The target is the small subunit of phosphomevalonate dehydratase from Thermococcus sibiricus. Its binding site is a largely helical surface, bordered by a short stretch of strand and by loops.

Target sequence: MRLKGRKIFGGKVRGTALVSRRPLSFLGGVDPNTGVIIDVESDIRGENVKDKILVFPRGKGSTVGSYIVYQLKKNGVAPKAIVVEEAETIVATGAIIAGIPMVDKIDTSKIRSGQIIEVDADKGEVNVEE

The starting design is an 80-residue minibinder: EKLNENGISDRSLYMFRLAREMLEKFGPELEEKIEEVLETGSRRKAMEAVTFIEQFLEVMIPLAKAIRRQLERDAALAAQ

Predicted complex (target, then binder):
């Protein structure tokens, strides 16, 4: 199943989806040293973003959330790609500076945690494998 | 990649809009932190304000570098 969206930052990767149904905060919500989701309000609290295709509707929180995304990459615990319904400035900037493939305008309700998906951000596409 | 009449891509313009939006969000956050320092004289609040500035710059510098790389790609395309 191929989902069409918009390129935020290019790259083509394949991996396991980790899906949040709630907005995700990076500052105070993801530990930049470990990649663990620590936000007590998150539906994926305790999961690790490292090497996952991280899927969520949109980001929330402080301007320095972009710094956290960048730190995740520097620390080797970043997601392999980011897929969202709506790219807001903080997450988009974070993905661009960290070099993390990112696509927005994706209907994330079509993706479930644990599915293998391919992100072709150069084409703005997400392919959900069966 | 599509260039406008001046040889600038939509992607470059998008990244400038990101830079503008980052500044628009950063300014009020920084002003609030500075006012707390001035009101309290707190060493902890002062260190937090400095850290906030440093973290923001650690974002904006690589964003500027990313924009430069995109502008270089635009120029190469315009030359073809």
């Amino acid at each position: 199943m191929r989902l069409k969206g918009r390129k935020i930052f290019g790259g083509k990767v394949r991996g396991t989806a980790l899906v949040s149904r709630r907005p995700l905060s990076f500052l105070g919500g993801v530990d930049p040293n470990t990649g663990v989701i620590i936000d007590v309000e998150s539906d994926i609290r305790g999961e690790n973003v490292k090497d996952k295709i991280l899927v969520f509707p949109r980001g929330k929180g402080s301007t320095v959330g972009s710094y956290i995304v960048y730190q995740l990459k520097k620390n080797g615990v970043a997601p392999k790609a980011i897929v969202v319904e709506e790219a807001e400035t903080i997450v988009a900037t974070g993905a661009i500076i960290a070099g993390i493939p990112m696509v927005d305008k994706i209907d994330t309700s079509k993706i479930r945690s644990g599915q293998i998906i391919e992100v072709d951000a150069d084409k703005g596409e997400v392919n959900v494998e069966e | 990649e599509k260039l406008n009449e001046n040889g600038i891509s939509d992607r470059s313009l998008y990244m400038f809009r990101l830079a503008r939006e980052m500044l628009e969000k950063f300014g009020p956050e920084l002003e609030e932190k500075i006012e707390e320092v001035l009101e309290t004289g707190s060493r902890r609040k002062a260190m937090e304000a400095v850290t906030f500035i440093e973290q923001f710059l650690e974002v904006m510098i690589p964003l500027a570098k990313a924009i430069r790389r995109q502008l270089e790609r635009d120029a190469a395309l315009a030359a073809q």

The binder's first helix runs from target strand residues K7 and I8, past A92 and T89, to S62 and T63. Its second helix covers target V64, S66, Y67, Y70, T93 and I97. All structures and binding outcomes here are computed, not measured. Each design mutates the best sequence so far, which we call the working design.

We begin with Q55M, at a second-helix glutamine that rests against target V64 and Y67. Computed against the starting design, the mutation is about flat for binding and is not kept. Methionine touches the same residues, suggesting that this contact does not need glutamine's amide.

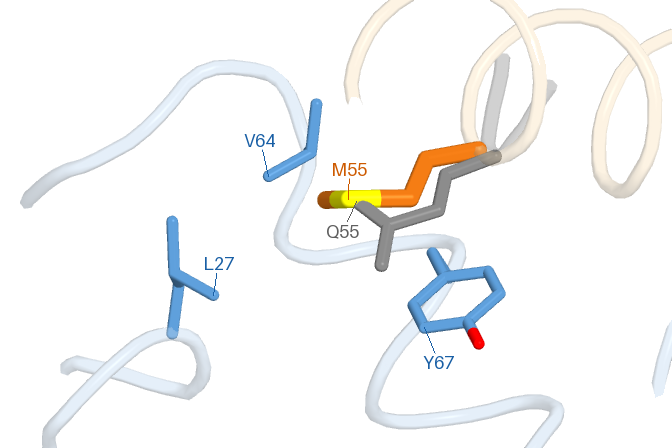
Binder Q55M near target L27, V64 and Y67, with the old side chain in gray, the new one in orange and target residues in blue. The close-ups each come from a single predicted structure, whose polar contacts are dashed; the text counts only contacts that most of the models share.

E58F replaces a binder glutamate that also lies against target Y67. Modeling suggests that the binder loses affinity. Phenylalanine still meets Y67, but binder P62 comes away from target Y70, so the ring may disturb the fit nearby.

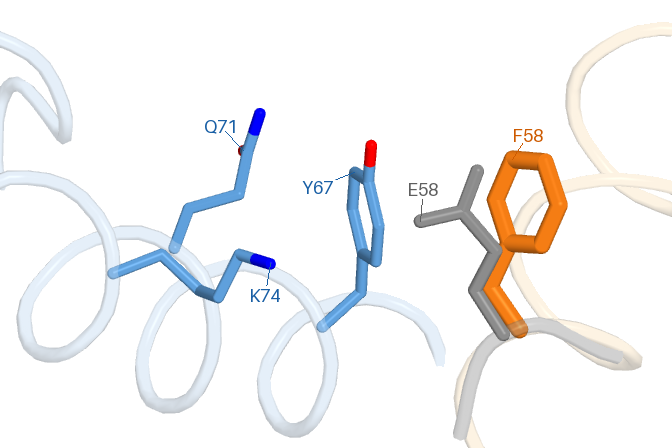
Binder E58F with target Y67, Q71 and K74.

On the first helix, Y14I changes a tyrosine that leans on target I8. Introduce it and what you get is a large decline in predicted binding. Isoleucine makes no lasting contact with the target, probably because it is too short to reach the strand.

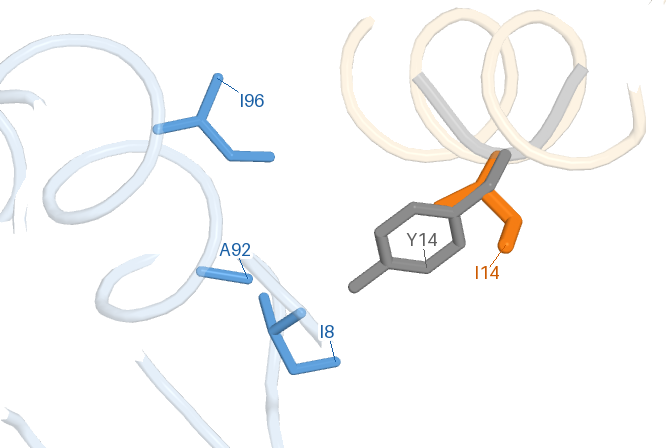
Binder Y14I with target I8, A92 and I96.

K25S and E29S come together. Binder K25 only grazes target T63, T89 and I90, while E29 hydrogen-bonds to target S62 and T63, including the T63 backbone. The pair computes as negative for binding. S25 bonds to T63, but S29 falls out of contact. Losing glutamate's bonds may outweigh the gain, though the two effects cannot be separated.

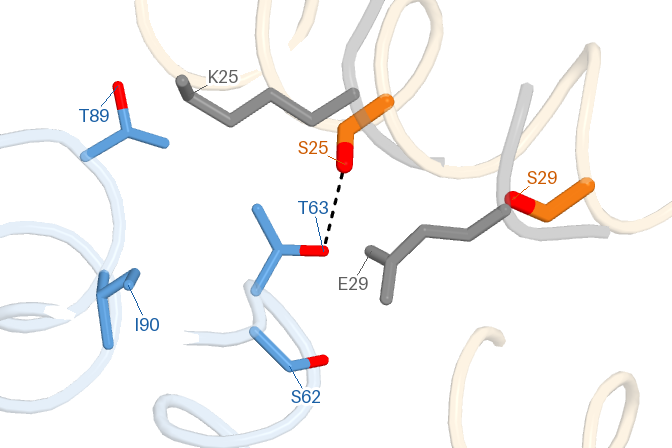
Binder K25S and E29S with target S62, T63, T89 and I90.

V59S alters a second-helix valine nestled among target S66, Y67 and I97. In the model, the binder loses much of its affinity. It can no longer be placed reliably on the target, plausibly because a small polar side chain cannot fill this mostly hydrophobic spot.

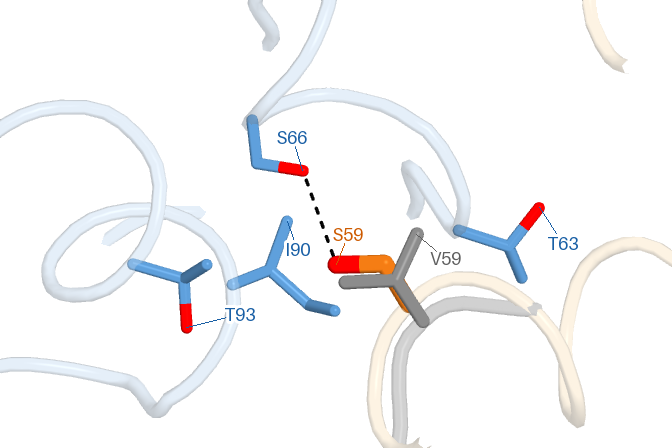
Binder V59S, with the old binder overlaid on the new pose, near target T63, S66, I90 and T93.

F26T swaps out a first-helix phenylalanine that just brushes target T63. Make this change and you get a slight improvement in predicted binding. Threonine hydrogen-bonds to T63, whose hydroxyl likely suits a polar partner better than a ring. F26T joins the working design.

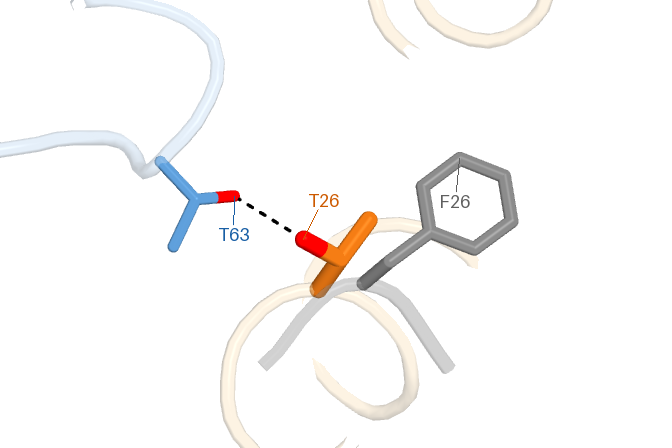
Binder F26T beside target T63.

L63V shortens a second-helix leucine that, in the working design, sits against target T93. The computed effect on binding is negative. Valine touches target I97 instead, and its shorter, branched side chain may fill the space less well.

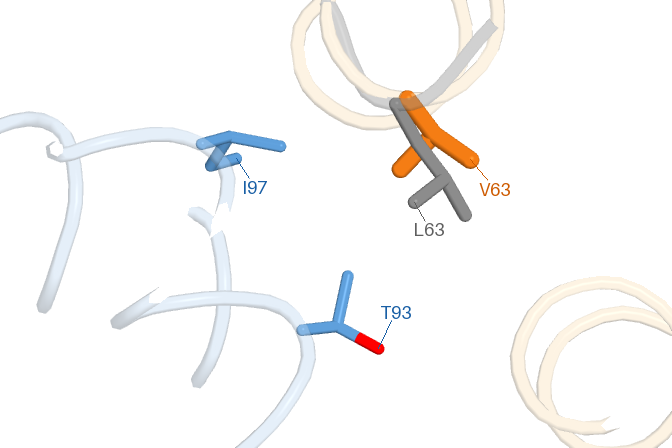
Binder L63V with target T93 and I97.

R11Q replaces a first-helix arginine that hydrogen-bonds to the backbone of target I8. Modeling suggests a slight gain in affinity, and the mutation is carried forward. Glutamine keeps the bond, and binder Y14 regains contact with I8. Removing a positive charge near target K7 may help.

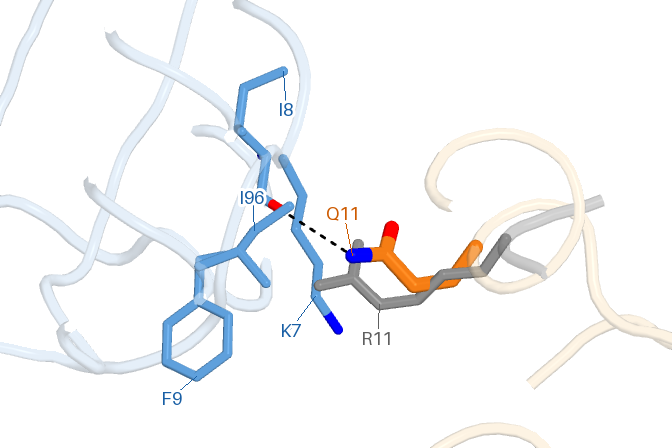
Binder R11Q with target K7, I8, F9 and I96.

The next design pairs Q11R, at that same backbone-bonding position, with L38E, at a first-helix leucine outside the interface. Introduce both and predicted binding improves slightly, making this the working design. R11 keeps the I8 bond and again sits near target K7, while E38 stays clear of the target. The net change over these two steps is L38E alone, and the contacts do not explain its benefit.

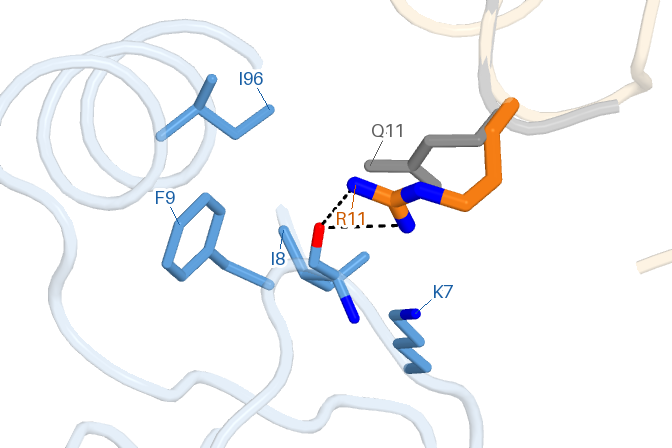
Binder Q11R with target K7, I8, F9 and I96.

M22D and E29N both change the first helix. M22 lies across target T63, T89 and T93, and E29 bonds to target S62 and T63. Computed against the working design, the pair is strongly negative for binding. D22 hydrogen-bonds to T93 but gives up methionine's packing, N29 hardly reaches T63, and binder T26 loses its bond there. Both new side chains are probably too short for their predecessors' jobs.

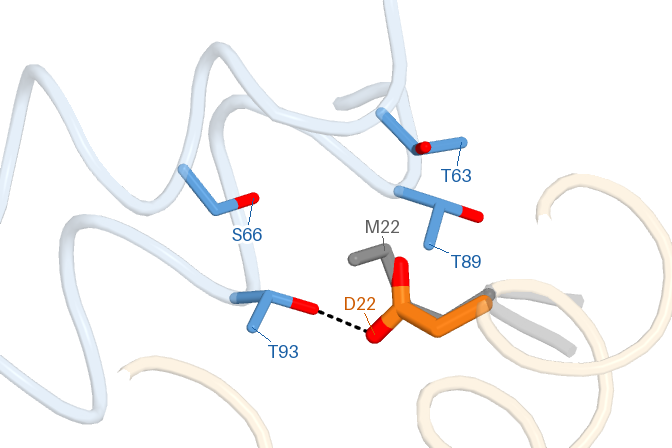
Binder M22D with target T63, S66, T89 and T93.

On the second helix, V50A changes a valine with no regular target contact, and P62E a proline that rests on target Y70 and I97. The model has the binder gaining affinity, and both mutations enter the working design. E62 keeps proline's contacts and adds a hydrogen bond to Y70, while A50 stays off the interface. The bond or a more regular helix could be responsible, but neither mutation is tested alone.

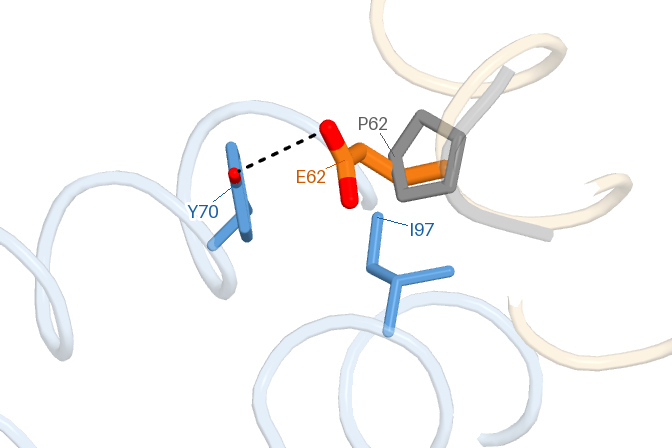
Binder P62E with target Y70 and I97.

L23H, at a binder leucine away from the target, is combined with E62N, at the glutamate now bonded to target Y70. Together they bring a decline in predicted binding. H23 makes no steady contact, and N62 still bonds to Y70 and touches I97, though binder L63 lets go of I97. A bond to Y70 is apparently no guarantee of a good fit.

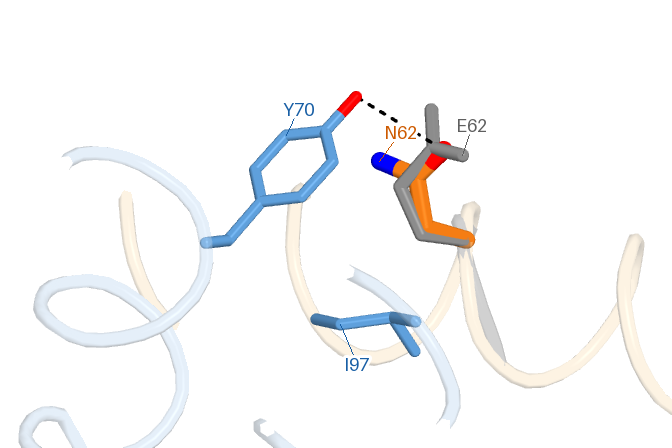
Binder E62N with target Y70 and I97.

E29N and E62Y replace the binder glutamates bonded to target S62 and T63 and to target Y70, respectively. The computed result is negative for binding. Y62 preserves the Y70 bond and the packing, but N29 disengages and binder L63 again leaves target I97. The missing bonds at position 29 are a likely contributor.

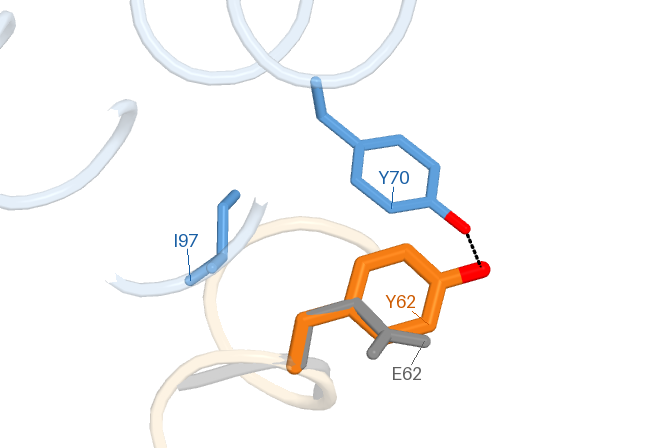
Binder E62Y with target Y70 and I97.

R11E reverses the charge of the binder residue that touches target K7 and bonds to the I8 backbone, while Q55M revisits the contact with target V64 and Y67. Modeling suggests that affinity is roughly retained, so the working design stands. E11 loses the backbone bond and only skims K7, while M55 additionally reaches target L27. Small gains and losses may cancel.

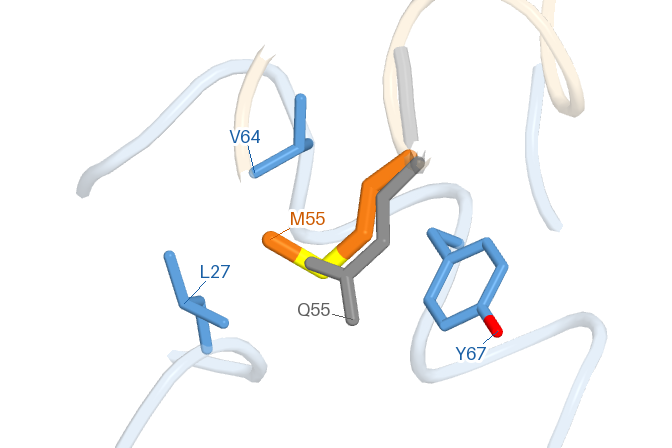
Binder Q55M with target L27, V64 and Y67.

V59K and E62W change the binder valine among target S66, Y67 and I97 and the glutamate against target Y70 and I97. Put them in and predicted binding drops steeply. No dependable bound arrangement emerges. Burying a charge at position 59 is a plausible cause, given the serine result, though tryptophan's bulk may also matter.

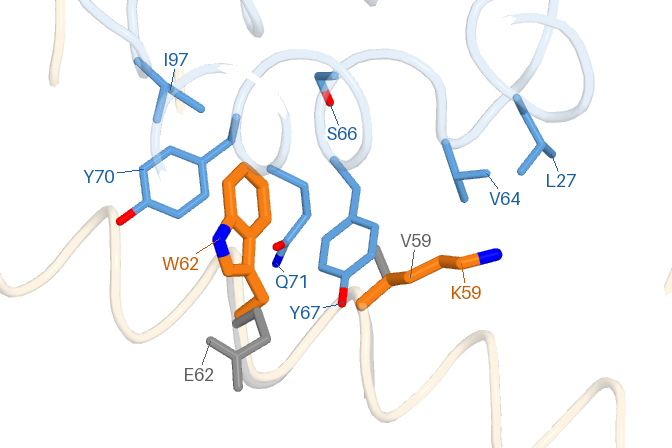
Binder V59K and E62W, with the old binder overlaid on the new pose, near target residues including S66, Y67, Y70 and I97.

R11E returns alongside Q55V, again changing the binder's contacts with target K7 and I8 and with target V64 and Y67. The pair computes as about flat for binding and is not adopted. E11 trades the backbone bond for a salt bridge to K7, perhaps an even exchange, and V55 maintains glutamine's contacts.

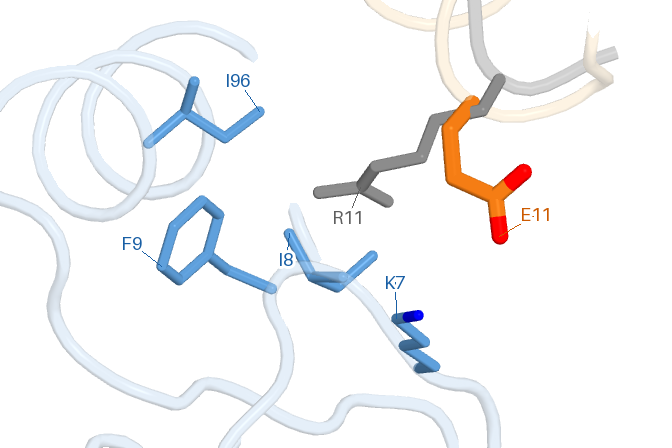
Binder R11E with target K7, I8, F9 and I96.

L18N replaces a first-helix leucine set against target T89 and A92, and E58Y the binder glutamate on target Y67. According to the model, the binder loses affinity. N18 hydrogen-bonds to T89 but gives up leucine's packing, and Y58 spans Y67 and Y70. Meanwhile, binder E21 and E62 lose their bonds to T89 and Y70, respectively, so the new contacts may be displacing useful old ones.

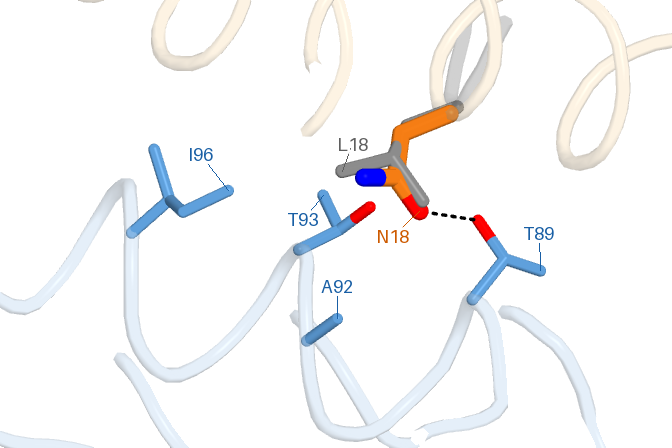
Binder L18N with target T89, A92, T93 and I96.

Q55L puts leucine in place of the binder glutamine against target V64 and Y67. Introduce it and you get essentially no shift in predicted binding, so the working design is unchanged. Leucine touches the same pair, again suggesting a tolerant position, although binder E62 loses its Y70 bond and binder L63 its I97 contact.

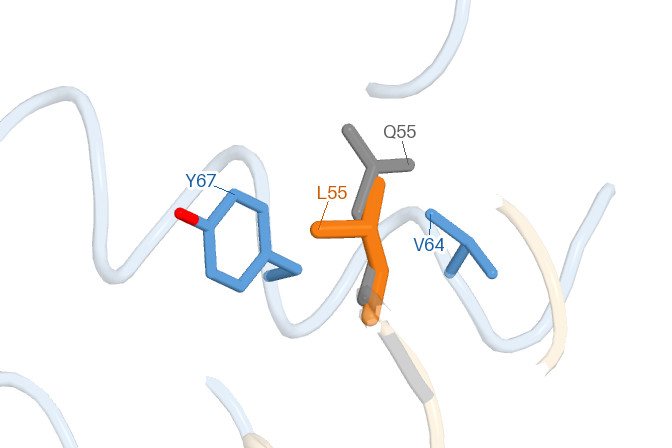
Binder Q55L with target V64 and Y67.

The best design overall carries F26T, L38E, V50A and P62E, with arginine back at position 11. It is predicted to bind far better than the start, and its interface is modeled with confidence.

Final sequence: EKLNENGISDRSLYMFRLAREMLEKTGPELEEKIEEVEETGSRRKAMEAATFIEQFLEVMIELAKAIRRQLERDAALAAQ

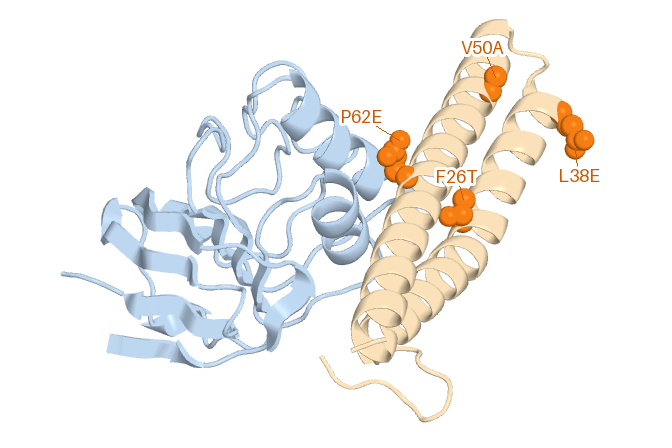
The whole final complex, with the target in pale blue, the binder in pale orange and side chains that differ from the start as orange spheres.

So what does this target want? The predictions favor a binder with well-fitted hydrophobic side chains: valine at 59 among target S66, Y67 and I97, a residue with tyrosine's reach at 14 for target I8, and leucine over valine at 63. Binder L18 and M22, around target T89, also look worth keeping, though that evidence comes from paired mutations.

Around this core, the predictions favor polar partners for the target's hydroxyl groups: threonine at binder position 26 for T63, glutamate at 29 for S62 and T63, and glutamate at 62 for Y70. Of these, only the threonine is tested alone. Binder positions 11 and 55 accept several kinds of side chain. The changes to avoid are polar or charged residues at 59, short polar ones at 18, 22 and 29, and aromatic rings at 58, all of which appear in designs with weaker predicted binding.